The starting design is a nanobody against RNA pyrophosphohydrolase, and it sits with all three CDR loops and a little framework on the target.

Target sequence: MIDTDGYRPNVGIIICNKLGQVLWAKRYGQHSWQFPQGGIKSGETPEQAMYRELYEEVGLKADHVKILASTRYWLRYKLPKRLIRWDSPEPICIGQKQRWFLLQLIADDEQITFDACGHPEFDDWRWVTYWYPVRQVVQFKCEVYRKALKEFSTPTFALMKSNSEKKREKRYRRTPNYKKNT

Starting nanobody: QVQLQESGGGLVQAGESLRLSCAASGGTISKYNTGWFRQAPGKEREFVASINAEDGSTYAMDFVKGRFTISRDNSKNTLYLQMNSLKPEDTAVYYCAALDVFSDKWRPESIEYWGQGTQVTVSS

Folding the sequences together gives this model.
């Protein structure tokens, strides 16, 4: 389902916690890490695709998360020229266009699982600081990540401020609020 | 349309080696994430190993890690699976698969192109 400009529609998912950290996932059997993402199927809205990919990739259902924000416009990135399949039947895909969603995890971290739909897409995950993914993702996705995280920084910061006000007790020294994995 | 043609299967004794080949036509194999699946009798196809199109990095599932090595030769437009120390449980039909470069979903329903399969039989 490639549009007239050569872009395949896709969704990206940023999952945050009350500390303003974001879920960073290791691609199954690979050295690279990324946010969950996936293609929008024919007949799906971006939100429908987001919930389907959320379940397929990280095992989370709609009642495990709260939508904090979504991007208003498509964020586009191009493939490296060497990967463009110019000899394929038209239309030729030159990149992806993504709608991004910011979700708060409101269930326990133990709900995150990679085997919900057969072969896992990821094999590890961790909470990372908010801007860390921009410096770590593959170069041709970096600008899209930066734009999405910039747009989502305001609602994420507001969540952190609210949590900070409720959690003024200093229990924080030794109790990590995060992930699992070995 | 990309067409994938496997070869190199056969009957071998446990502990022996085989090298599978997958020749591609109608497209350039290095522009896809590519890999191997296998299907034992009465079981579903399962992912075995892959090569990433972006950086050429390889992966093999734990049940074959250290024994199977995936590789490709772009000049021959061919993907390989070197299978060493074969065990009877490796007996299966082996399929070459091409996956969209945007996808990392190594599941049968996500595969863009399949080969026809080649039988590997490992006798004890």
């Amino acid at each position: 389902m490639i549009d007239t400009d050569g872009y395949r529609p896709n969704v990206g998912i940023i999952i945050c916690n009350k500390l303003g950290q974001v879920l960073w996932a290791k691609r199954y059997g690979q050295h690279s890490w990324q946010f969950p993402q996936g293609g929008i199927k024919s007949g799906e809205t971006p939100e429908q695709a987001m919930y389907r990919e959320l379940y397929e990739e990280v095992g989370l259902k709609a009642d495990h998360v709260k939508i904090l924000a979504s991007t208003r416009y498509w964020l586009r990135y191009k493939l490296p020229k060497r990967l463009i399949r110019w000899d394929s039947p038209e239309p030729i895909c030159i990149g992806q266009k993504q709608r991004w969603f910011l979700l708060q995890l409101i269930a326990d971290d133990e709900q995150i699982t990679f085997d919900a739909c057969g072969h896992p897409e990821f094999d590890d995950w961790r909470w990372v600081t908010y801007w860390y993914p921009v410096r770590q993702v593959v170069q041709f996705k970096c600008e899209v990540y930066r734009k999405a995280l910039k747009e989502f920084s305001t609602p994420t910061f507001a969540l952190m401020k609210s949590n900070s006000e409720k959690k003024r007790e200093k229990r924080y020294r030794r109790t990590p609020n995060y992930k699992k994995n070995t | 349309q990309v067409q994938l043609q496997e070869s190199g299967g056969g009957l071998v004794q446990a502990g022996e080696s085989l090298r599978l080949s997958c020749a591609a036509s109608g497209g350039t194999i290095s522009k896809y994430n590519t890999g191997w699946f296998r299907q034992a009798p009465g079981k579903e196809r399962e992912f075995v190993a892959s090569i990433n199109a972006e950086d050429g990095s390889t992966y093999a599932m734990d049940f074959v890690k250290g024994r199977f090595t995936i590789s490709r030769d772009n000049s021959k437009n061919t993907l390989y699976l070197q299978m060493n120390s074969l065990k009877p449980e490796d007996t299966a039909v082996y399929y070459c698969a091409a996956l969209d470069v945007f996808s990392d979903k190594w599941r049968p329903e996500s595969i863009e192109y399949w080969g026809q399969g080649t039988q590997v039989t490992v006798s004890s």

Numbering is sequential along each chain, without an antibody scheme. CDR1 lies against target residues Leu83 to Arg85, CDR2 meets Arg27 to Gln30, and CDR3 spans a hydrophobic patch around Leu79 and several charged side chains. All structures here are computed, and every binding outcome is a prediction drawn from them. Each mutant is compared with the template, the best design so far.

## Positions 102 and 104

The first mutant changes phenylalanine 102 to histidine and aspartate 104 to glutamine, both in CDR3. Phe102 packs against the target's Tyr77, Leu79, Cys93, Gly95 and Gln96, while Asp104 pairs with Arg27 and hydrogen-bonds to Gln34. This variant is predicted to lose affinity.

His102 hydrogen-bonds to Gln96 but leaves Tyr77 and Cys93, and Gln104 merely rests against Arg27. Either weaker packing or the lost salt bridge could be responsible.

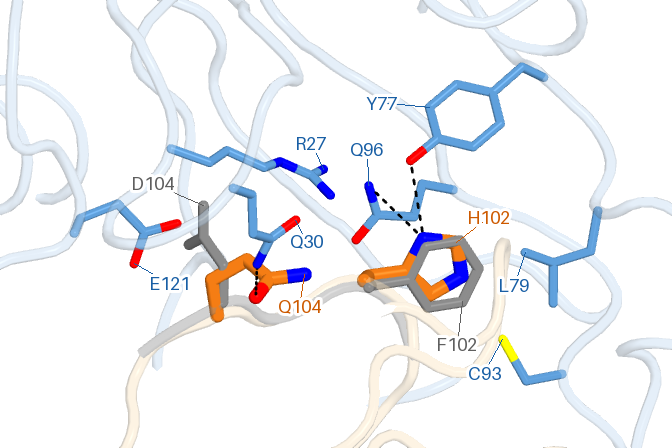
Phenylalanine 102 to histidine and aspartate 104 to glutamine, with old side chains gray, new ones orange and target residues, including Arg27, Tyr77 and Gln96, blue. Each close-up shows one of several predicted models, with close polar atoms joined by dashes; the text counts only contacts that most of the models share.

## Serine at 107

CDR3's Arg107 touches the target's His119 and forms a salt bridge with Glu121. For arginine 107 to serine, the predicted binding verdict is neutral. Serine keeps only the His119 contact, so the salt bridge seems dispensable.

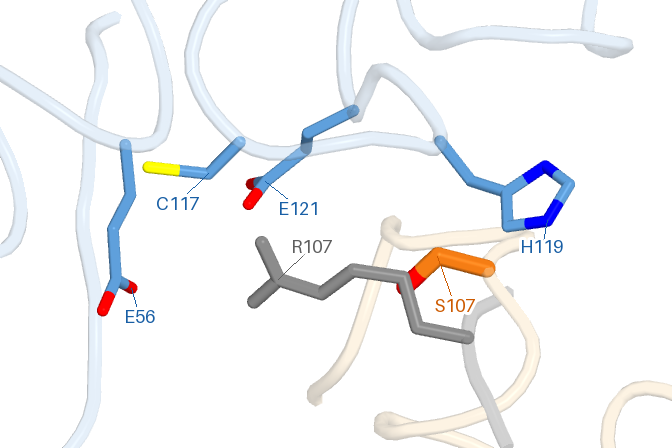
Arginine 107 to serine, near target His119 and Glu121.

## Histidine at 107

Arginine 107 to histidine replaces the same partner of target His119 and Glu121 with a ring. The modeled interaction is preserved. His107 lies against His119, and the binder's Lys105 picks up a salt bridge to Glu121, which may compensate. The template keeps arginine.

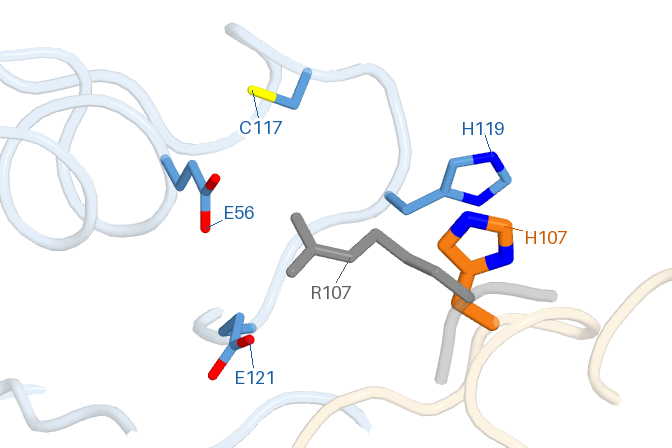
Arginine 107 to histidine, beside target His119 and Glu121.

## Asparagine at 28

Threonine 28 to asparagine alters a CDR1 residue that only grazes the target's Asp87. The variant is expected to keep the template's affinity. Asn28 makes no lasting contact, and there was probably little to lose.

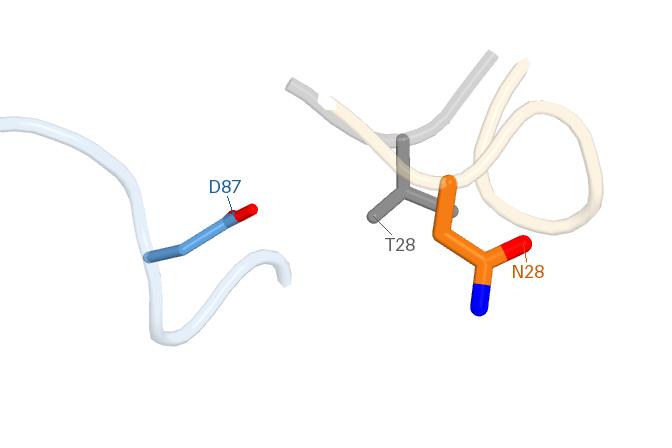
Threonine 28 to asparagine, with target Asp87.

## Isoleucine at 102

Phenylalanine 102 to isoleucine swaps the ring in the target's Tyr77/Leu79 patch for a branched chain. The computed verdict is neutral. Ile102 retains Leu79, Gly95 and Gln96, and the binder's Asp104 gains a salt bridge to target Lys141. Aromaticity appears optional here, though the template stays as it is.

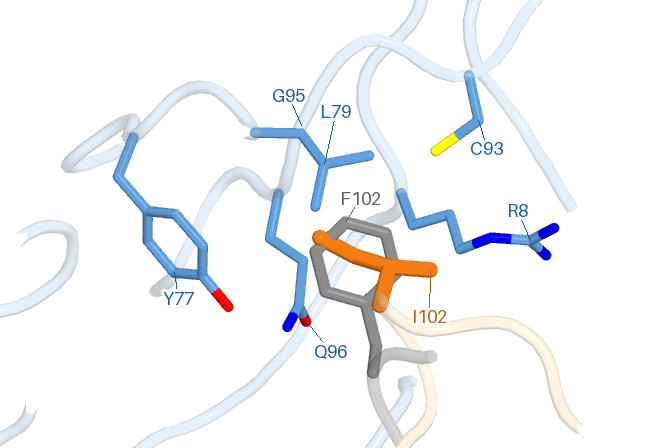
Phenylalanine 102 to isoleucine, among target Tyr77, Leu79, Gly95 and Gln96.

## Glutamine at 32

CDR1's Tyr32 both packs against and hydrogen-bonds to the target's Arg85. Once tyrosine 32 to glutamine is made, the predicted interaction is severely undermined. The mutant has no reliable docking position, suggesting that a hydrogen-bonding side chain cannot stand in for the ring.

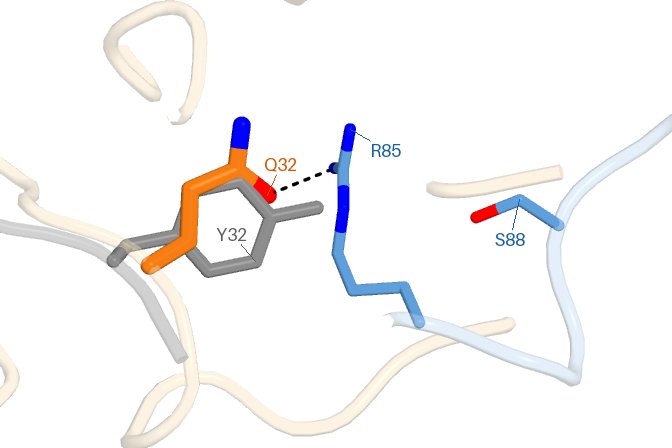
Tyrosine 32 to glutamine, near target Arg85 and Ser88.

## Phenylalanine at 32

Tyrosine 32 to phenylalanine removes just the hydroxyl from the ring lying on target Arg85. This variant is predicted to gain affinity and becomes the template.

Phe32 still packs against Arg85, without the hydrogen bond. Aromatic faces suit arginine's flat, charged end, and the hydroxyl may have cost more to strip of water than its bond repaid.

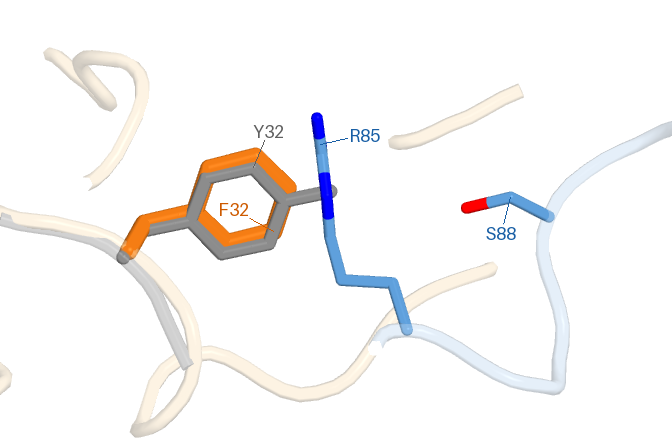
Tyrosine 32 to phenylalanine, near target Arg85 and Ser88.

## Glycine at 32

Phenylalanine 32 to glycine deletes the side chain covering target Arg85. The predicted verdict is strongly unfavorable. No dependable pose emerges, plausibly because the packing is gone and glycine loosens the loop.

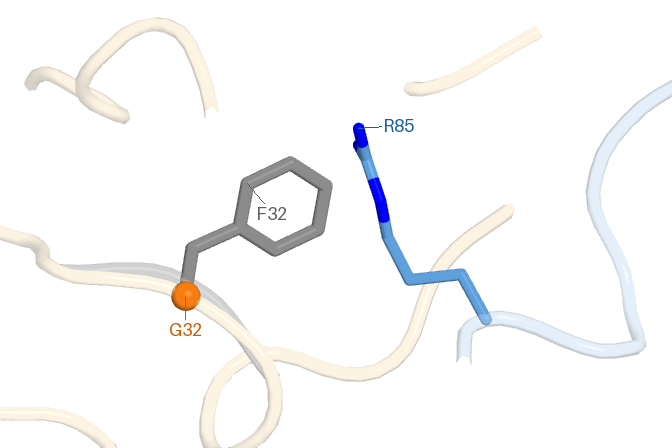
Phenylalanine 32 to glycine, laid onto the earlier design's pose beside target Arg85.

## Asparagine at 104

Aspartate 104 to asparagine neutralizes a salt-bridge partner of target Arg27. The modeled interaction holds at the template's level, and aspartate stays.

Asn104 leans on Arg27 and hydrogen-bonds to the target's Glu121 backbone. Meanwhile the binder's Glu54 pairs with Arg27 and its Asn52 bonds to Gln30, perhaps offsetting the lost charge.

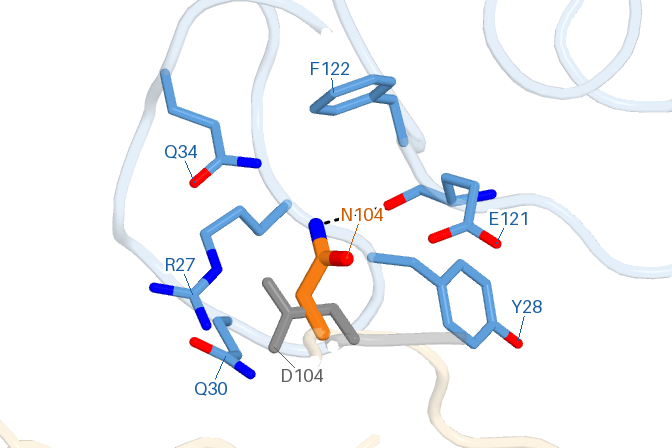
Aspartate 104 to asparagine, among target Arg27, Gln34 and Glu121.

## Proline at 101

Valine 101 to proline changes a CDR3 residue packed against target Leu79. The variant is expected to lose a great deal of affinity. Pro101 only brushes Leu79 and Leu83, and its rigid backbone may also distort the loop.

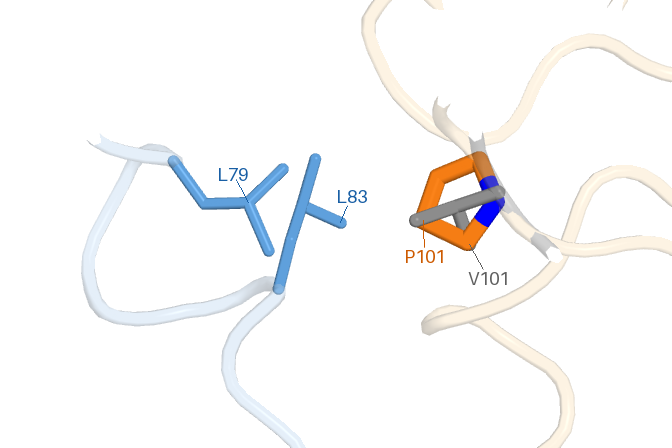
Valine 101 to proline, by target Leu79 and Leu83.

## Positions 104 and 112

This CDR3 mutant combines aspartate 104 to methionine with glutamate 112 to aspartate. The old residues form salt bridges with target Arg27 and Arg85, respectively. The predicted verdict is unfavorable.

Met104 only packs on Arg27, and the shorter Asp112 has no stable contact, although binder Asn52 bonds to target Gln30. The lost bridges are a likely cause, but their shares cannot be separated.

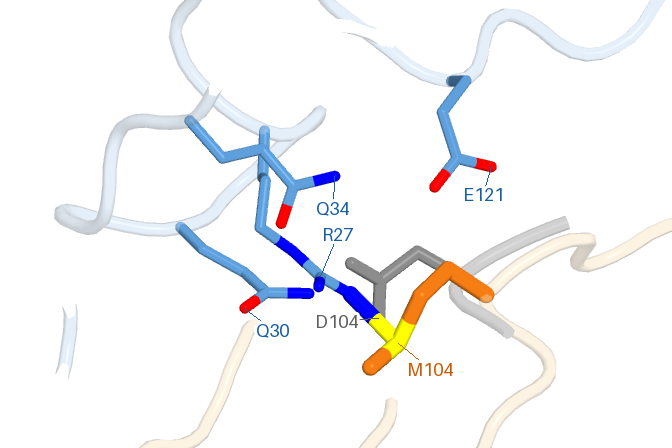
Aspartate 104 to methionine, near target Arg27, Gln34 and Glu121.

## Positions 53 and 100

Here alanine 53 to threonine accompanies aspartate 100 to tyrosine. CDR2's Ala53 hydrogen-bonds through its backbone to target Arg82, and CDR3's Asp100 bridges Arg8 and Arg85. With both made, the predicted interaction is badly weakened.

The complex no longer settles into a trustworthy pose. Putting a bulky neutral ring between arginines looks costly, but Thr53 could contribute too.

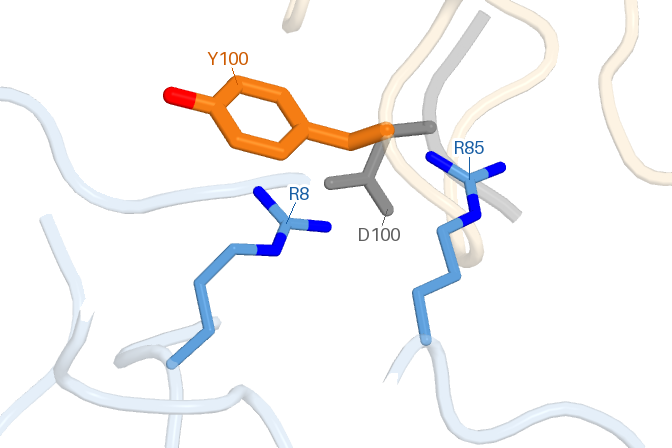
Aspartate 100 to tyrosine, with target Arg8 and Arg85.

## Glutamate at 32

Phenylalanine 32 to glutamate replaces the ring on target Arg85 with an opposite charge. This variant is predicted to lose affinity heavily, and its placement is uncertain. Binder Asp100 and Glu112 already pair with Arg85, so another acid may crowd like charges while giving up the aromatic surface.

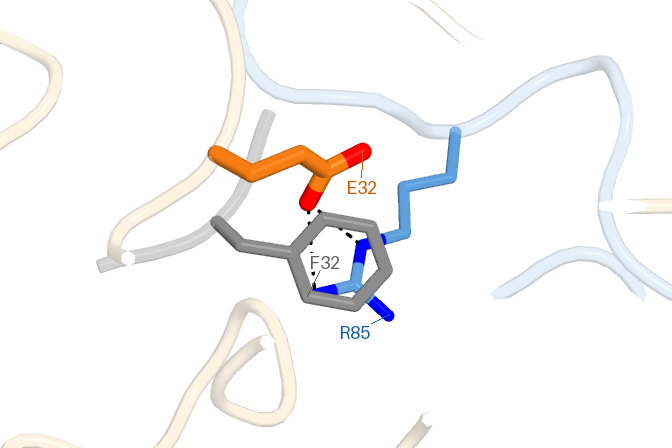
Phenylalanine 32 to glutamate, beside target Arg85.

## Phenylalanine at 112

Glutamate 112 to phenylalanine exchanges a salt-bridge partner of target Arg85 for a ring. The computed verdict is unfavorable.

Phe112 only skims Arg8, Arg85 and Glu90. Binder Thr28, Asn52 and Glu54 gain polar contacts, apparently too little to replace the bridge. The same arginine seems to want a ring at binder position 32 but an acid here.

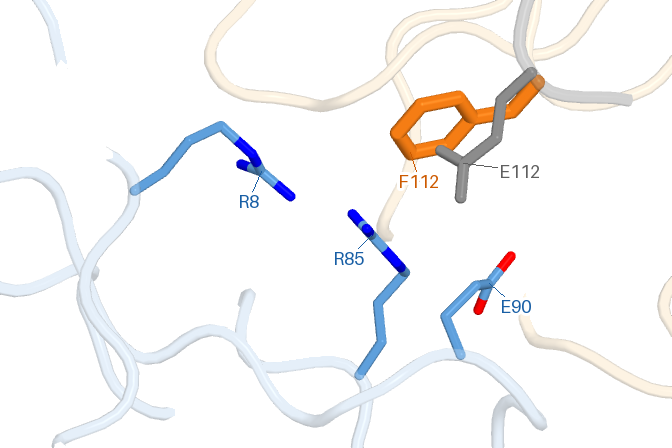
Glutamate 112 to phenylalanine, near target Arg8, Arg85 and Glu90.

## Positions 52 and 102

This mutant pairs asparagine 52 to aspartate with phenylalanine 102 to leucine. In the template, CDR2's Asn52 lightly touches target Arg27 and Gln30, while Phe102 occupies the Tyr77/Leu79 patch. The predicted interaction is strengthened, and both mutations are carried forward.

Asp52 holds no steady contact. Leu102 keeps Tyr77, Leu79, Gly95 and Gln96, and binder Asp104 gains a salt bridge to target Lys141. Leucine may fit better, or the added negative charge may suit the nearby basic residues, but neither mutation is tested alone.

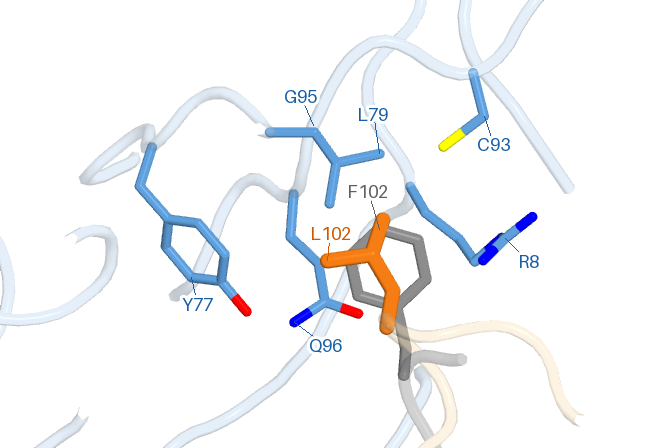
Phenylalanine 102 to leucine, among target Tyr77, Leu79, Gly95 and Gln96.

## Tyrosine at 54

Next comes glutamate 54 to tyrosine in CDR2. Glu54 holds target Arg82 by a salt bridge and a backbone hydrogen bond, and touches Val138 and Phe140. The variant is predicted to gain affinity and becomes the template.

Tyr54 gives up the salt bridge, keeps the backbone bond and extends the packing to Pro80 and Leu83. These largely nonpolar surroundings probably suit a ring better than a carboxylate.

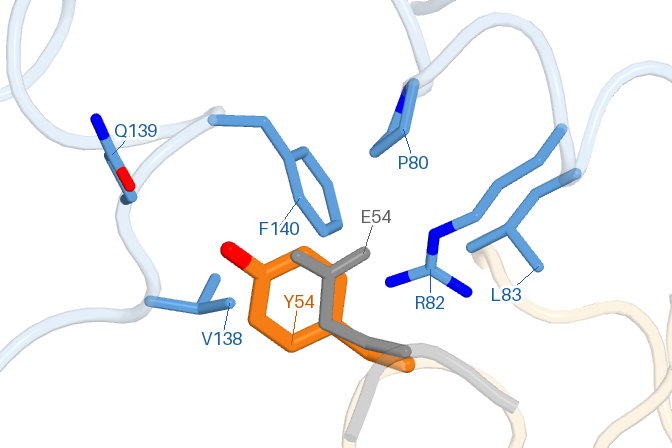
Glutamate 54 to tyrosine, among target Pro80, Arg82, Leu83, Val138 and Phe140.

## Phenylalanine at 113

Tyrosine 113 to phenylalanine trims a CDR3 residue in glancing contact with target Arg85. The predicted verdict is neutral, so tyrosine stays. Phe113 is just as peripheral, which likely explains why the hydroxyl matters little.

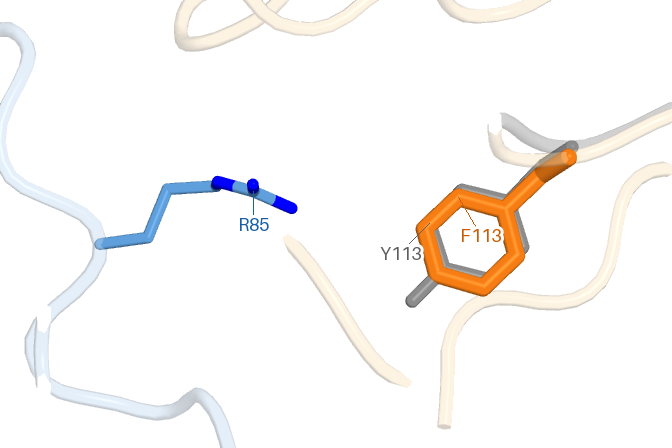
Tyrosine 113 to phenylalanine, near target Arg85.

## What the target wants

The best design overall carries tyrosine 32 to phenylalanine, asparagine 52 to aspartate, glutamate 54 to tyrosine and phenylalanine 102 to leucine. It has a confidently modeled interface and is predicted to bind far better than the start.

Final nanobody: QVQLQESGGGLVQAGESLRLSCAASGGTISKFNTGWFRQAPGKEREFVASIDAYDGSTYAMDFVKGRFTISRDNSKNTLYLQMNSLKPEDTAVYYCAALDVLSDKWRPESIEYWGQGTQVTVSS

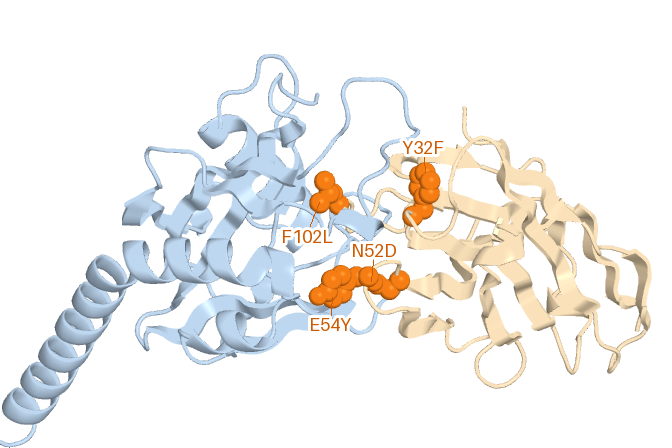
The final complex, with the target pale blue, the binder pale orange and side chains that differ from the start as orange spheres.

The predictions favor surrounding target Arg85 with an aromatic ring at binder position 32, preferably phenylalanine, and glutamate at 112. Asp100, which also reaches target Arg8, looks worth keeping, though it is never changed alone.

On the nonpolar surfaces, they favor binder Tyr54 against target Pro80, Leu83, Val138 and Phe140, Val101 against Leu79, and a hydrophobic residue at 102, with leucine doing best in company with Asp52. Binder position 104 accepts aspartate or asparagine beside target Arg27, and positions 28, 107 and 113 tolerate the substitutions tried.

The models argue against glycine, glutamine or glutamate at binder position 32, proline at 101, and removing the salt bridge at 112.